The target was Gin, an inhibitor of the sporulation factor sigma-G, from Peptococcaceae. Its site consisted mainly of a long loop near the N-terminus, flanked by a short strand and helical segments.

Target sequence: MRAEVYPVCRQCGQVPRYGLFDGFRIHGNFFCTECQERLLSAEIGSPFYLAMAAGLKEALRQKRGG

The binder was an antibody Fv, numbered here sequentially along each chain.

Starting design: VH: EVQLVESGGGLVQPGGSLRLSCAASGFTISSNNLHWVRQAPGKGLEWVGLIQANKDLTIYDPKFQDRATISADNSKNTAYLQMNSLRAEDTAVYYCARFDKYHFDYWGQGTLVTVSS VL: DIQMTQSPSSLSASVGDRVTITCRASRDISDALNWYQQKPGKAPKVLIYYADNLKEGVPSRFSGSGSGTDYTLTISSLQPEDFATYYCLQYDEVPLTFGQGTKVEIK

Modelled complex:
Amino acid sequence: MRAEVYPVCRQCGQVPRYGLFDGFRIHGNFFCTECQERLLSAEIGSPFYLAMAAGLKEALRQKRGG
Amino acid sequence: EVQLVESGGGLVQPGGSLRLSCAASGFTISSNNLHWVRQAPGKGLEWVGLIQANKDLTIYDPKFQDRATISADNSKNTAYLQMNSLRAEDTAVYYCARFDKYHFDYWGQGTLVTVSS
Amino acid sequence: DIQMTQSPSSLSASVGDRVTITCRASRDISDALNWYQQKPGKAPKVLIYYADNLKEGVPSRFSGSGSGTDYTLTISSLQPEDFATYYCLQYDEVPLTFGQGTKVEIK
């Protein structure tokens, strides 16, 4: 199934193969499923973990539509 | 040091085809997000498409979908843009660029394609 | 597709002037916006990313602001080396789209 919309992931800058349903948005900020899965297996305190956590926290703080 | 070098531009007749190359050094194309952007003389920047080679994914602006193909050869660390059915409006400098998390962090110098009879 | 409307198309200003360039997106792009500078014969280079983050090595006279659909690049005190064309880029979704560009000329 081809996606009609290809968002750009806020965490990695890549486009998810399956479009909007291959990730989630927090106040308009898209995070792809691959990054979500990588976070679940990441070592706490690793560079990836810290960057992802910061990005999610910033998205939650924004409280704007989108 | 990260570097991108485009090549393969030149003079082509209308209806012709051309394959542009983007040779990368200082990083691997297979684990990065590489885009093609063009600019007609005296005009603005126009996005053509991208390749994410590690995901076997290519995406194009719809206006190029039927006549452009982006590919990569990981063993040569080189990406390609094949354009077919060229027209005068395709005359432009073609850039390849790496998209980091938030922005294009490295661009090549560009290669000029001139479509003229 | 997200249309980016950039204004003005060109401007002429003196060294030391404050310059403001705007971009409006056809929908909310959630700060997924860059500003690029391009000098003749050269590839673009990023000045501002994620709406208001100054790229390392870019002079502090450049700043970005805005949210939602309306974004602004400001040059607080124009210098002779700032003669260039400036583009905004949205990266909220593909196809990525640039504004039409603003040519800044120094008097």

All structures and outcomes below were predicted by a model and have not been verified by experiment.

Heavy-chain K101P replaced a CDR-H3 lysine that lay against target Gln11. Placed in the starting design, it shifted predicted binding unfavorably and was dropped. The proline contacted target Cys12 instead, and heavy-chain Leu57 lost its contact with target Arg17. Proline's rigid backbone may have suited this loop poorly.

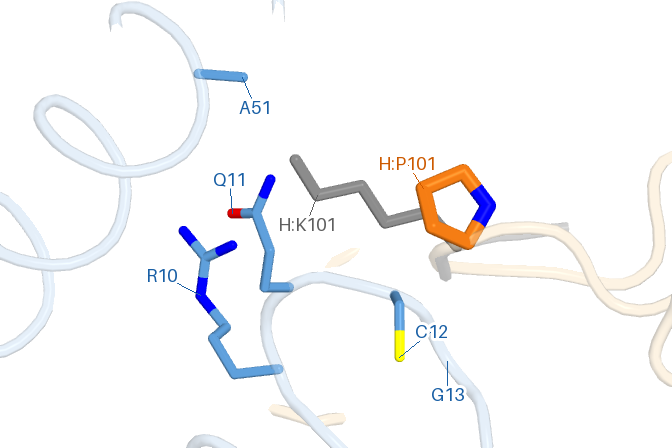
Heavy-chain K101P is shown near target Gln11, Cys12 and Gly13, with the old side chain gray, the new one orange and target residues blue. The close-ups each come from a single predicted structure, whose polar contacts are dashed; the discussion ignores those that don't recur across predictions.

Heavy-chain F99G was paired with light-chain D28I. The phenylalanine rested on target Gly13, while the aspartate had no stable contact. In this variant, modelled binding was far weaker than in the parent sequence, and both mutations were discarded. No reliable pose emerged. Removing the ring plausibly left a cavity, though neither mutation was tested alone.

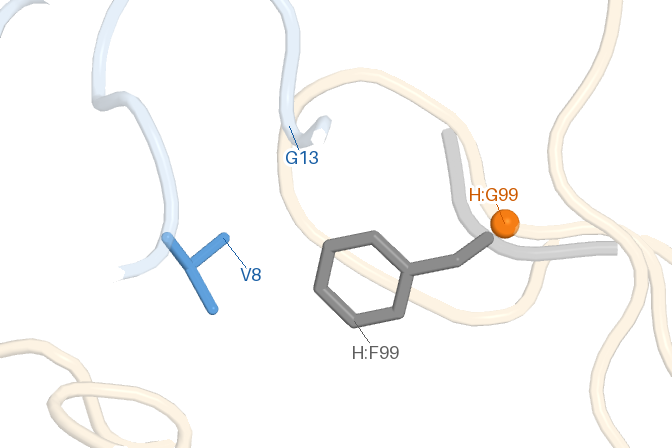
Heavy-chain F99G is overlaid on the parent pose beside target Val8 and Gly13.

Heavy-chain A53S added a hydroxyl to a CDR-H2 residue with no lasting target contact. According to the model, it likely had little effect on binding, and alanine stayed. Serine did not engage the target either, which probably explained the indifference.

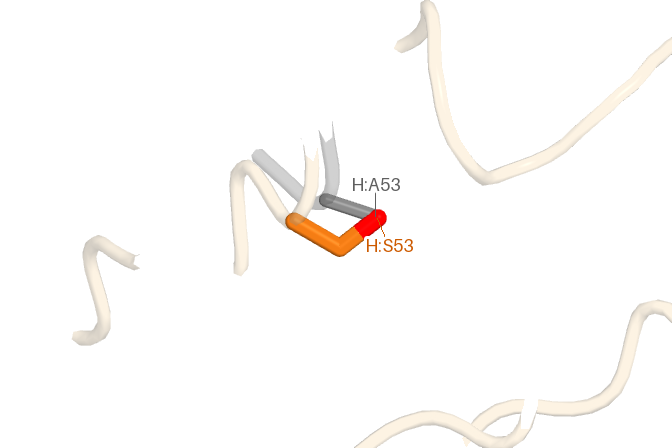
Heavy-chain A53S is shown with no target residue close enough to draw.

Light-chain L96F enlarged a CDR-L3 leucine that only grazed target Val8. Calculations indicated that it disfavored complex formation, so leucine was retained. The variant could not be placed with confidence, leaving no contacts to explain the loss.

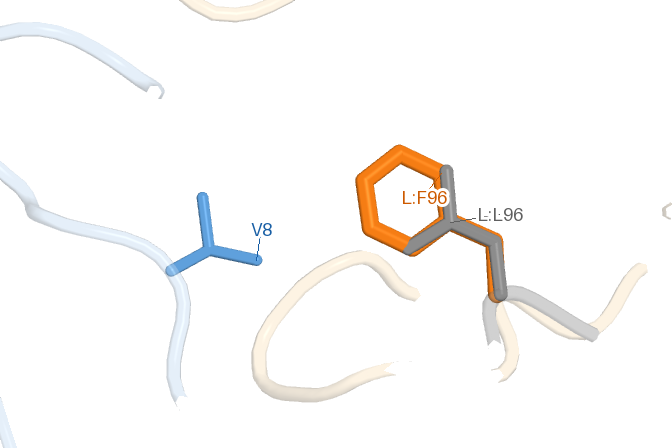
Light-chain L96F is shown beside target Val8.

Light-chain Y50H changed a CDR-L2 tyrosine that hydrogen-bonded to target Asn29 and Gln62. Once it was introduced, the predicted interaction persisted essentially unaltered, and the parent sequence stood. Histidine merely brushed target Arg10 and Glu58, suggesting that the tyrosine's hydrogen bonds had contributed little.

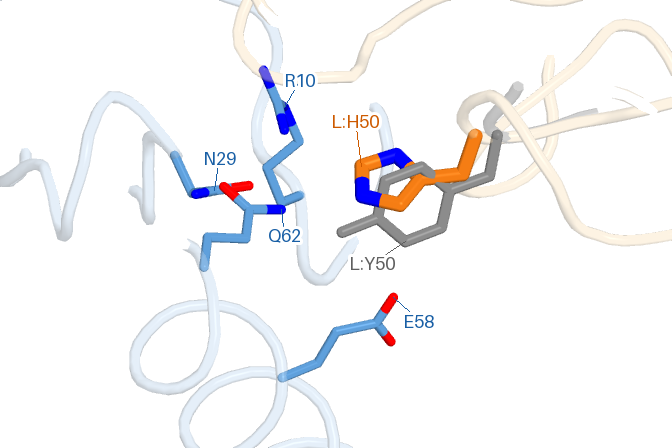
Light-chain Y50H is shown among target Arg10, Asn29, Glu58 and Gln62.

Heavy-chain Q52V/Y102F came with light-chain D92E. Heavy-chain Gln52 lay against target Gln14 and Val15 and hydrogen-bonded to the latter's backbone, while heavy-chain Tyr102 skimmed target Arg10. Light-chain Asp92 paired its backbone with target Val8 and formed a salt bridge to target Arg25. Predicted binding suffered badly, and the variant was rejected. It had no dependable pose. Valine cannot reproduce glutamine's side-chain hydrogen bonds, but any of the mutations could have been responsible.

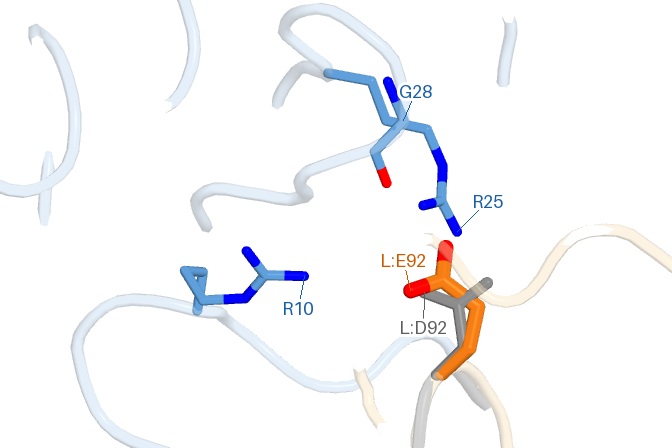
Light-chain D92E is overlaid on the parent pose near target Arg10, Arg25 and Gly28.

Heavy-chain D56T altered a CDR-H2 residue whose backbone hydrogen-bonded to target Arg17. In the parent sequence, it left computed binding about where it was and was not adopted. Threonine kept the same bond, which presumably depended little on the side chain.

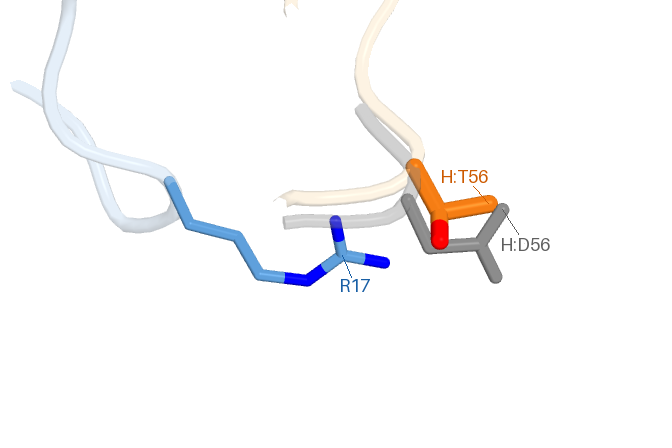
Heavy-chain D56T is shown beside target Arg17.

Heavy-chain N33P was combined with light-chain S30Y/Y50W. The CDR-H1 asparagine hydrogen-bonded to the backbone of target Gly13. The CDR-L1 serine touched target Gly28 and bonded through its own backbone to target Arg10, and the tyrosine bonded to target Asn29 and Gln62. In this variant, predicted binding was stronger, and it became the parent sequence.

Heavy-chain Pro33 sat against target Gln14, and light-chain Tyr30 preserved the serine's contacts. Light-chain Trp50 kept a bond to target Asn29 while spreading over Arg10, Gly55, Glu58 and Ala59. Elsewhere, light-chain Asp31 met target Gln62, and heavy-chain Lys101 eased away from target Gln11. The broad indole may have helped by burying more surface, but its share of the gain was not isolated.

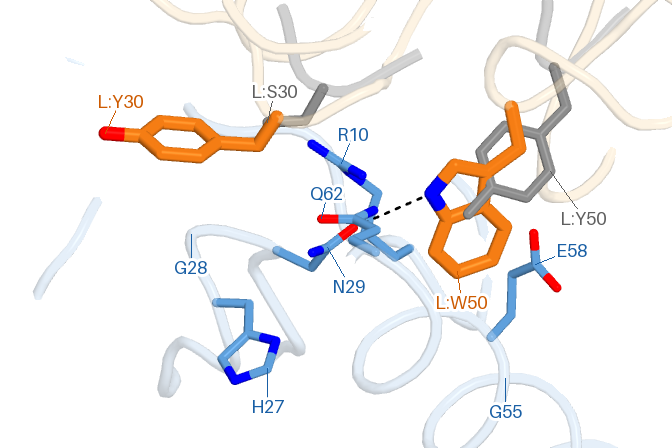
Light-chain S30Y/Y50W is shown with target Arg10, Gly28, Asn29, Gly55 and Glu58.

Heavy-chain L57F changed a CDR-H2 leucine that leaned on target Arg17. The model suggested that it likely enhanced binding, and it was carried forward. Phenylalanine reached target Tyr6 and Val15 as well as Arg17. Wider coverage of this largely nonpolar patch apparently outweighed the loss of the heavy-chain Asp56 bond to target Arg17 and the light-chain Asp31 contact with target Gln62.

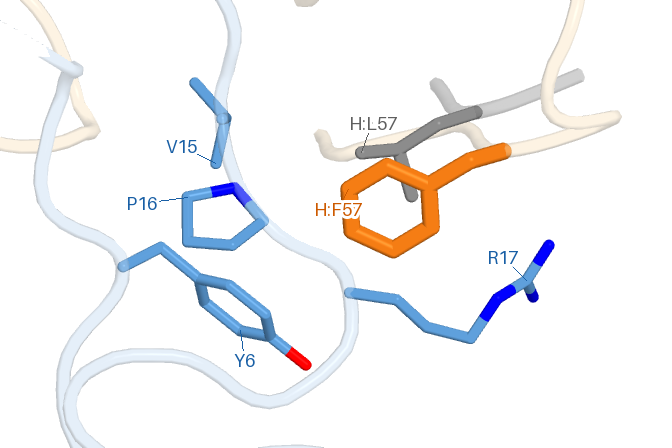
Heavy-chain L57F is shown with target Tyr6, Val15, Pro16 and Arg17.

Heavy-chain F99W enlarged the ring resting on target Gly13. Calculations indicated that it was roughly neutral toward complex formation, so phenylalanine remained. Tryptophan made the same contact, and light-chain Trp50 picked up contact with target Gly55. Glycine leaves its backbone accessible, and either ring probably covered it adequately.

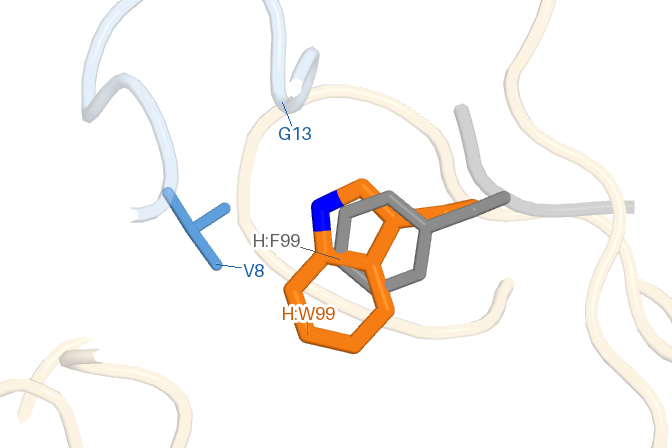
Heavy-chain F99W is shown beside target Val8 and Gly13.

Heavy-chain I59L moved the branch point of a side chain nestled against target Tyr6 and Val15. With it in place, the modelled interaction strengthened, and the mutation was kept. Leucine had the same partners, while light-chain Asp31 regained contact with target Gln62. A closer fit of shapes was plausible, although the contacts did not clearly explain the gain.

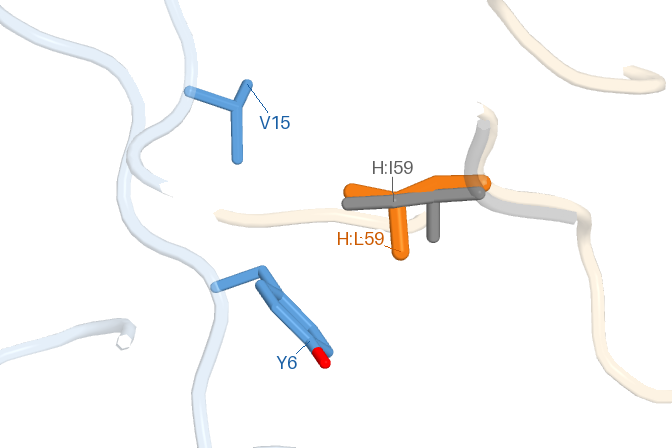
Heavy-chain I59L is shown beside target Tyr6 and Val15.

Heavy-chain K101Y/Y102Q changed neighboring CDR-H3 residues. The lysine by then only brushed target Cys9, Gln11, Cys12 and Gly13, and the tyrosine grazed target Arg10 and Gln11. Predicted binding improved, and both mutations entered the parent sequence.

Heavy-chain Tyr101 lay against target Gln11 and formed a backbone-to-backbone hydrogen bond with Gly13. Heavy-chain Gln102 pressed against target Arg10 and bonded to its backbone. Heavy-chain Phe99 also reached target Val8, while light-chain Ile29 lost a backbone bond to target Arg10 and light-chain Asp31 lost its packing against target Gln62. Together, the mutations likely turned glancing contacts into a firmer hold on the target loop's backbone.

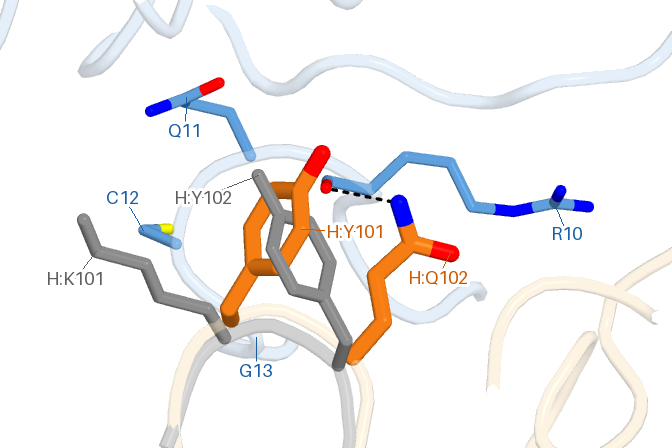
Heavy-chain K101Y/Y102Q is shown along target Arg10, Gln11, Cys12 and Gly13.

Heavy-chain F57Y was paired with light-chain Y30W. The phenylalanine covered target Tyr6, Val15 and Arg17, while the tyrosine touched target Gly28 and bonded through its backbone to target Arg10. The pair shifted computed binding unfavorably and was dropped.

Heavy-chain Tyr57 left target Tyr6 and Val15, lying against Pro16 and Arg17 and bonding to the Pro16 backbone. Light-chain Trp30 added contacts with target His27, Gln62 and Arg64. Light-chain Ile29 regained its bond to target Arg10, but light-chain Trp50 lost its bond to target Asn29, and light-chain Asp31 approached the like-charged target Glu58. Lost nonpolar packing and charge repulsion may have outweighed the additions.

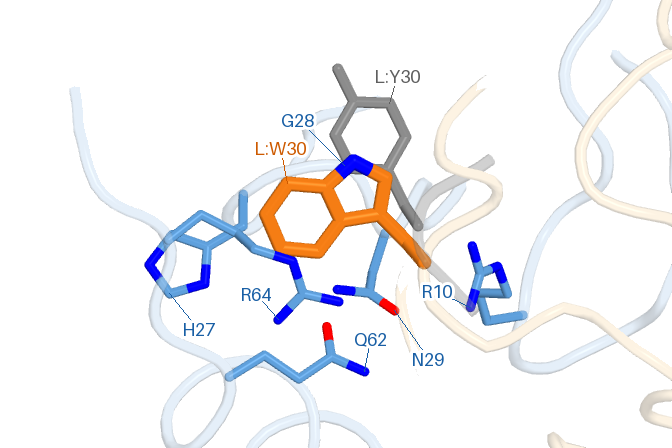
Light-chain Y30W is shown with target Arg10, His27, Gly28, Gln62 and Arg64.

Light-chain Y30F removed the hydroxyl from the tyrosine contacting target Arg10 and Gly28. In this variant, binding was predicted to be about as strong as in the parent sequence, which was retained. Phenylalanine preserved both the backbone bond and the packing, so the hydroxyl appeared dispensable.

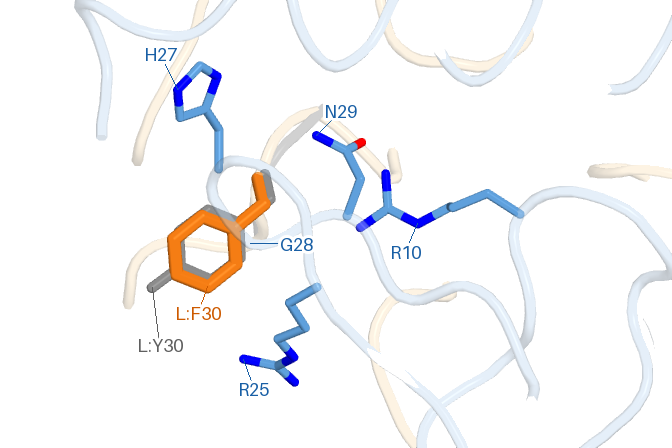
Light-chain Y30F is shown near target Arg10, His27 and Gly28.

Light-chain Y30Q/W50R/Y91E replaced aromatic residues with polar or charged ones. In that chain, Tyr30 contacted target Arg10 and Gly28, Trp50 bonded to target Asn29 and covered Gly55 and Glu58, and Tyr91 skimmed target Val8 and Arg10. By the model's account, the combination likely diminished binding severely, and it was discarded. No trustworthy pose was found. Loss of aromatic surface and poorly accommodated charges were both possible causes.

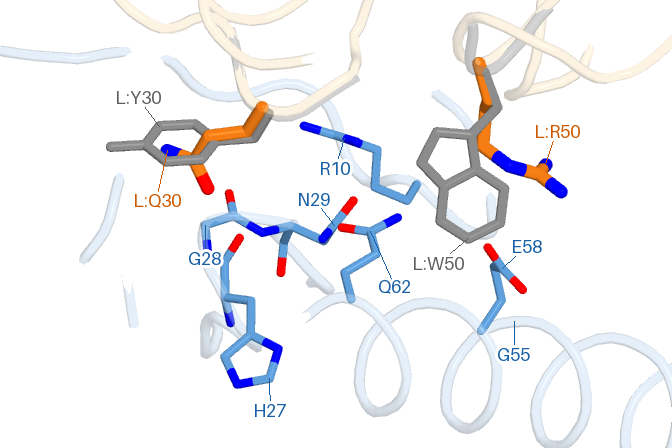
Light-chain Y30Q/W50R is overlaid on the parent pose near target Arg10, Gly28, Asn29, Gly55 and Glu58.

The best design carried heavy-chain N33P/L57F/I59L/K101Y/Y102Q and light-chain S30Y/Y50W. It was predicted to bind far better than the starting design, with a confidently modelled interface.

Final design: VH: EVQLVESGGGLVQPGGSLRLSCAASGFTISSNPLHWVRQAPGKGLEWVGLIQANKDFTLYDPKFQDRATISADNSKNTAYLQMNSLRAEDTAVYYCARFDYQHFDYWGQGTLVTVSS VL: DIQMTQSPSSLSASVGDRVTITCRASRDIYDALNWYQQKPGKAPKVLIYWADNLKEGVPSRFSGSGSGTDYTLTISSLQPEDFATYYCLQYDEVPLTFGQGTKVEIK

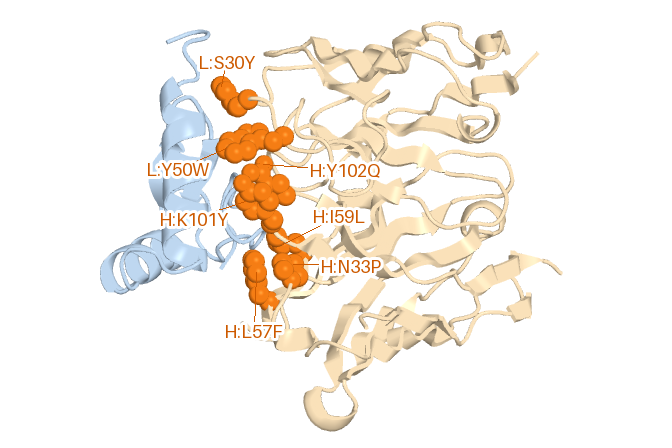
The final complex is shown with the target pale blue, the binder pale orange and side chains that differ from the start as orange spheres.

Overall, the predictions favored nonpolar coverage of target Tyr6 and Val15 by heavy-chain Phe57 and Leu59, the only gains traced to single mutations. The preferred design also held the target loop's backbone, through the amide side chains of heavy-chain Gln52 and Gln102 and the backbones of heavy-chain Tyr101 and light-chain Asp92 and Val94. Salt bridges joined heavy-chain Lys55 to target Glu34 and light-chain Asp92 to target Arg10. Either phenylalanine or tryptophan suited heavy-chain position 99, and either tyrosine or phenylalanine suited light-chain position 30. Heavy-chain Pro33 and light-chain Trp50 were favored as part of a group.

The predictions disfavored proline at heavy-chain position 101 and phenylalanine at light-chain position 96. On evidence from combined mutations only, they also argued against stripping aromatic rings from the interface, altering heavy-chain Gln52 and Tyr102 along with light-chain Asp92, and pairing heavy-chain Tyr57 with light-chain Trp30.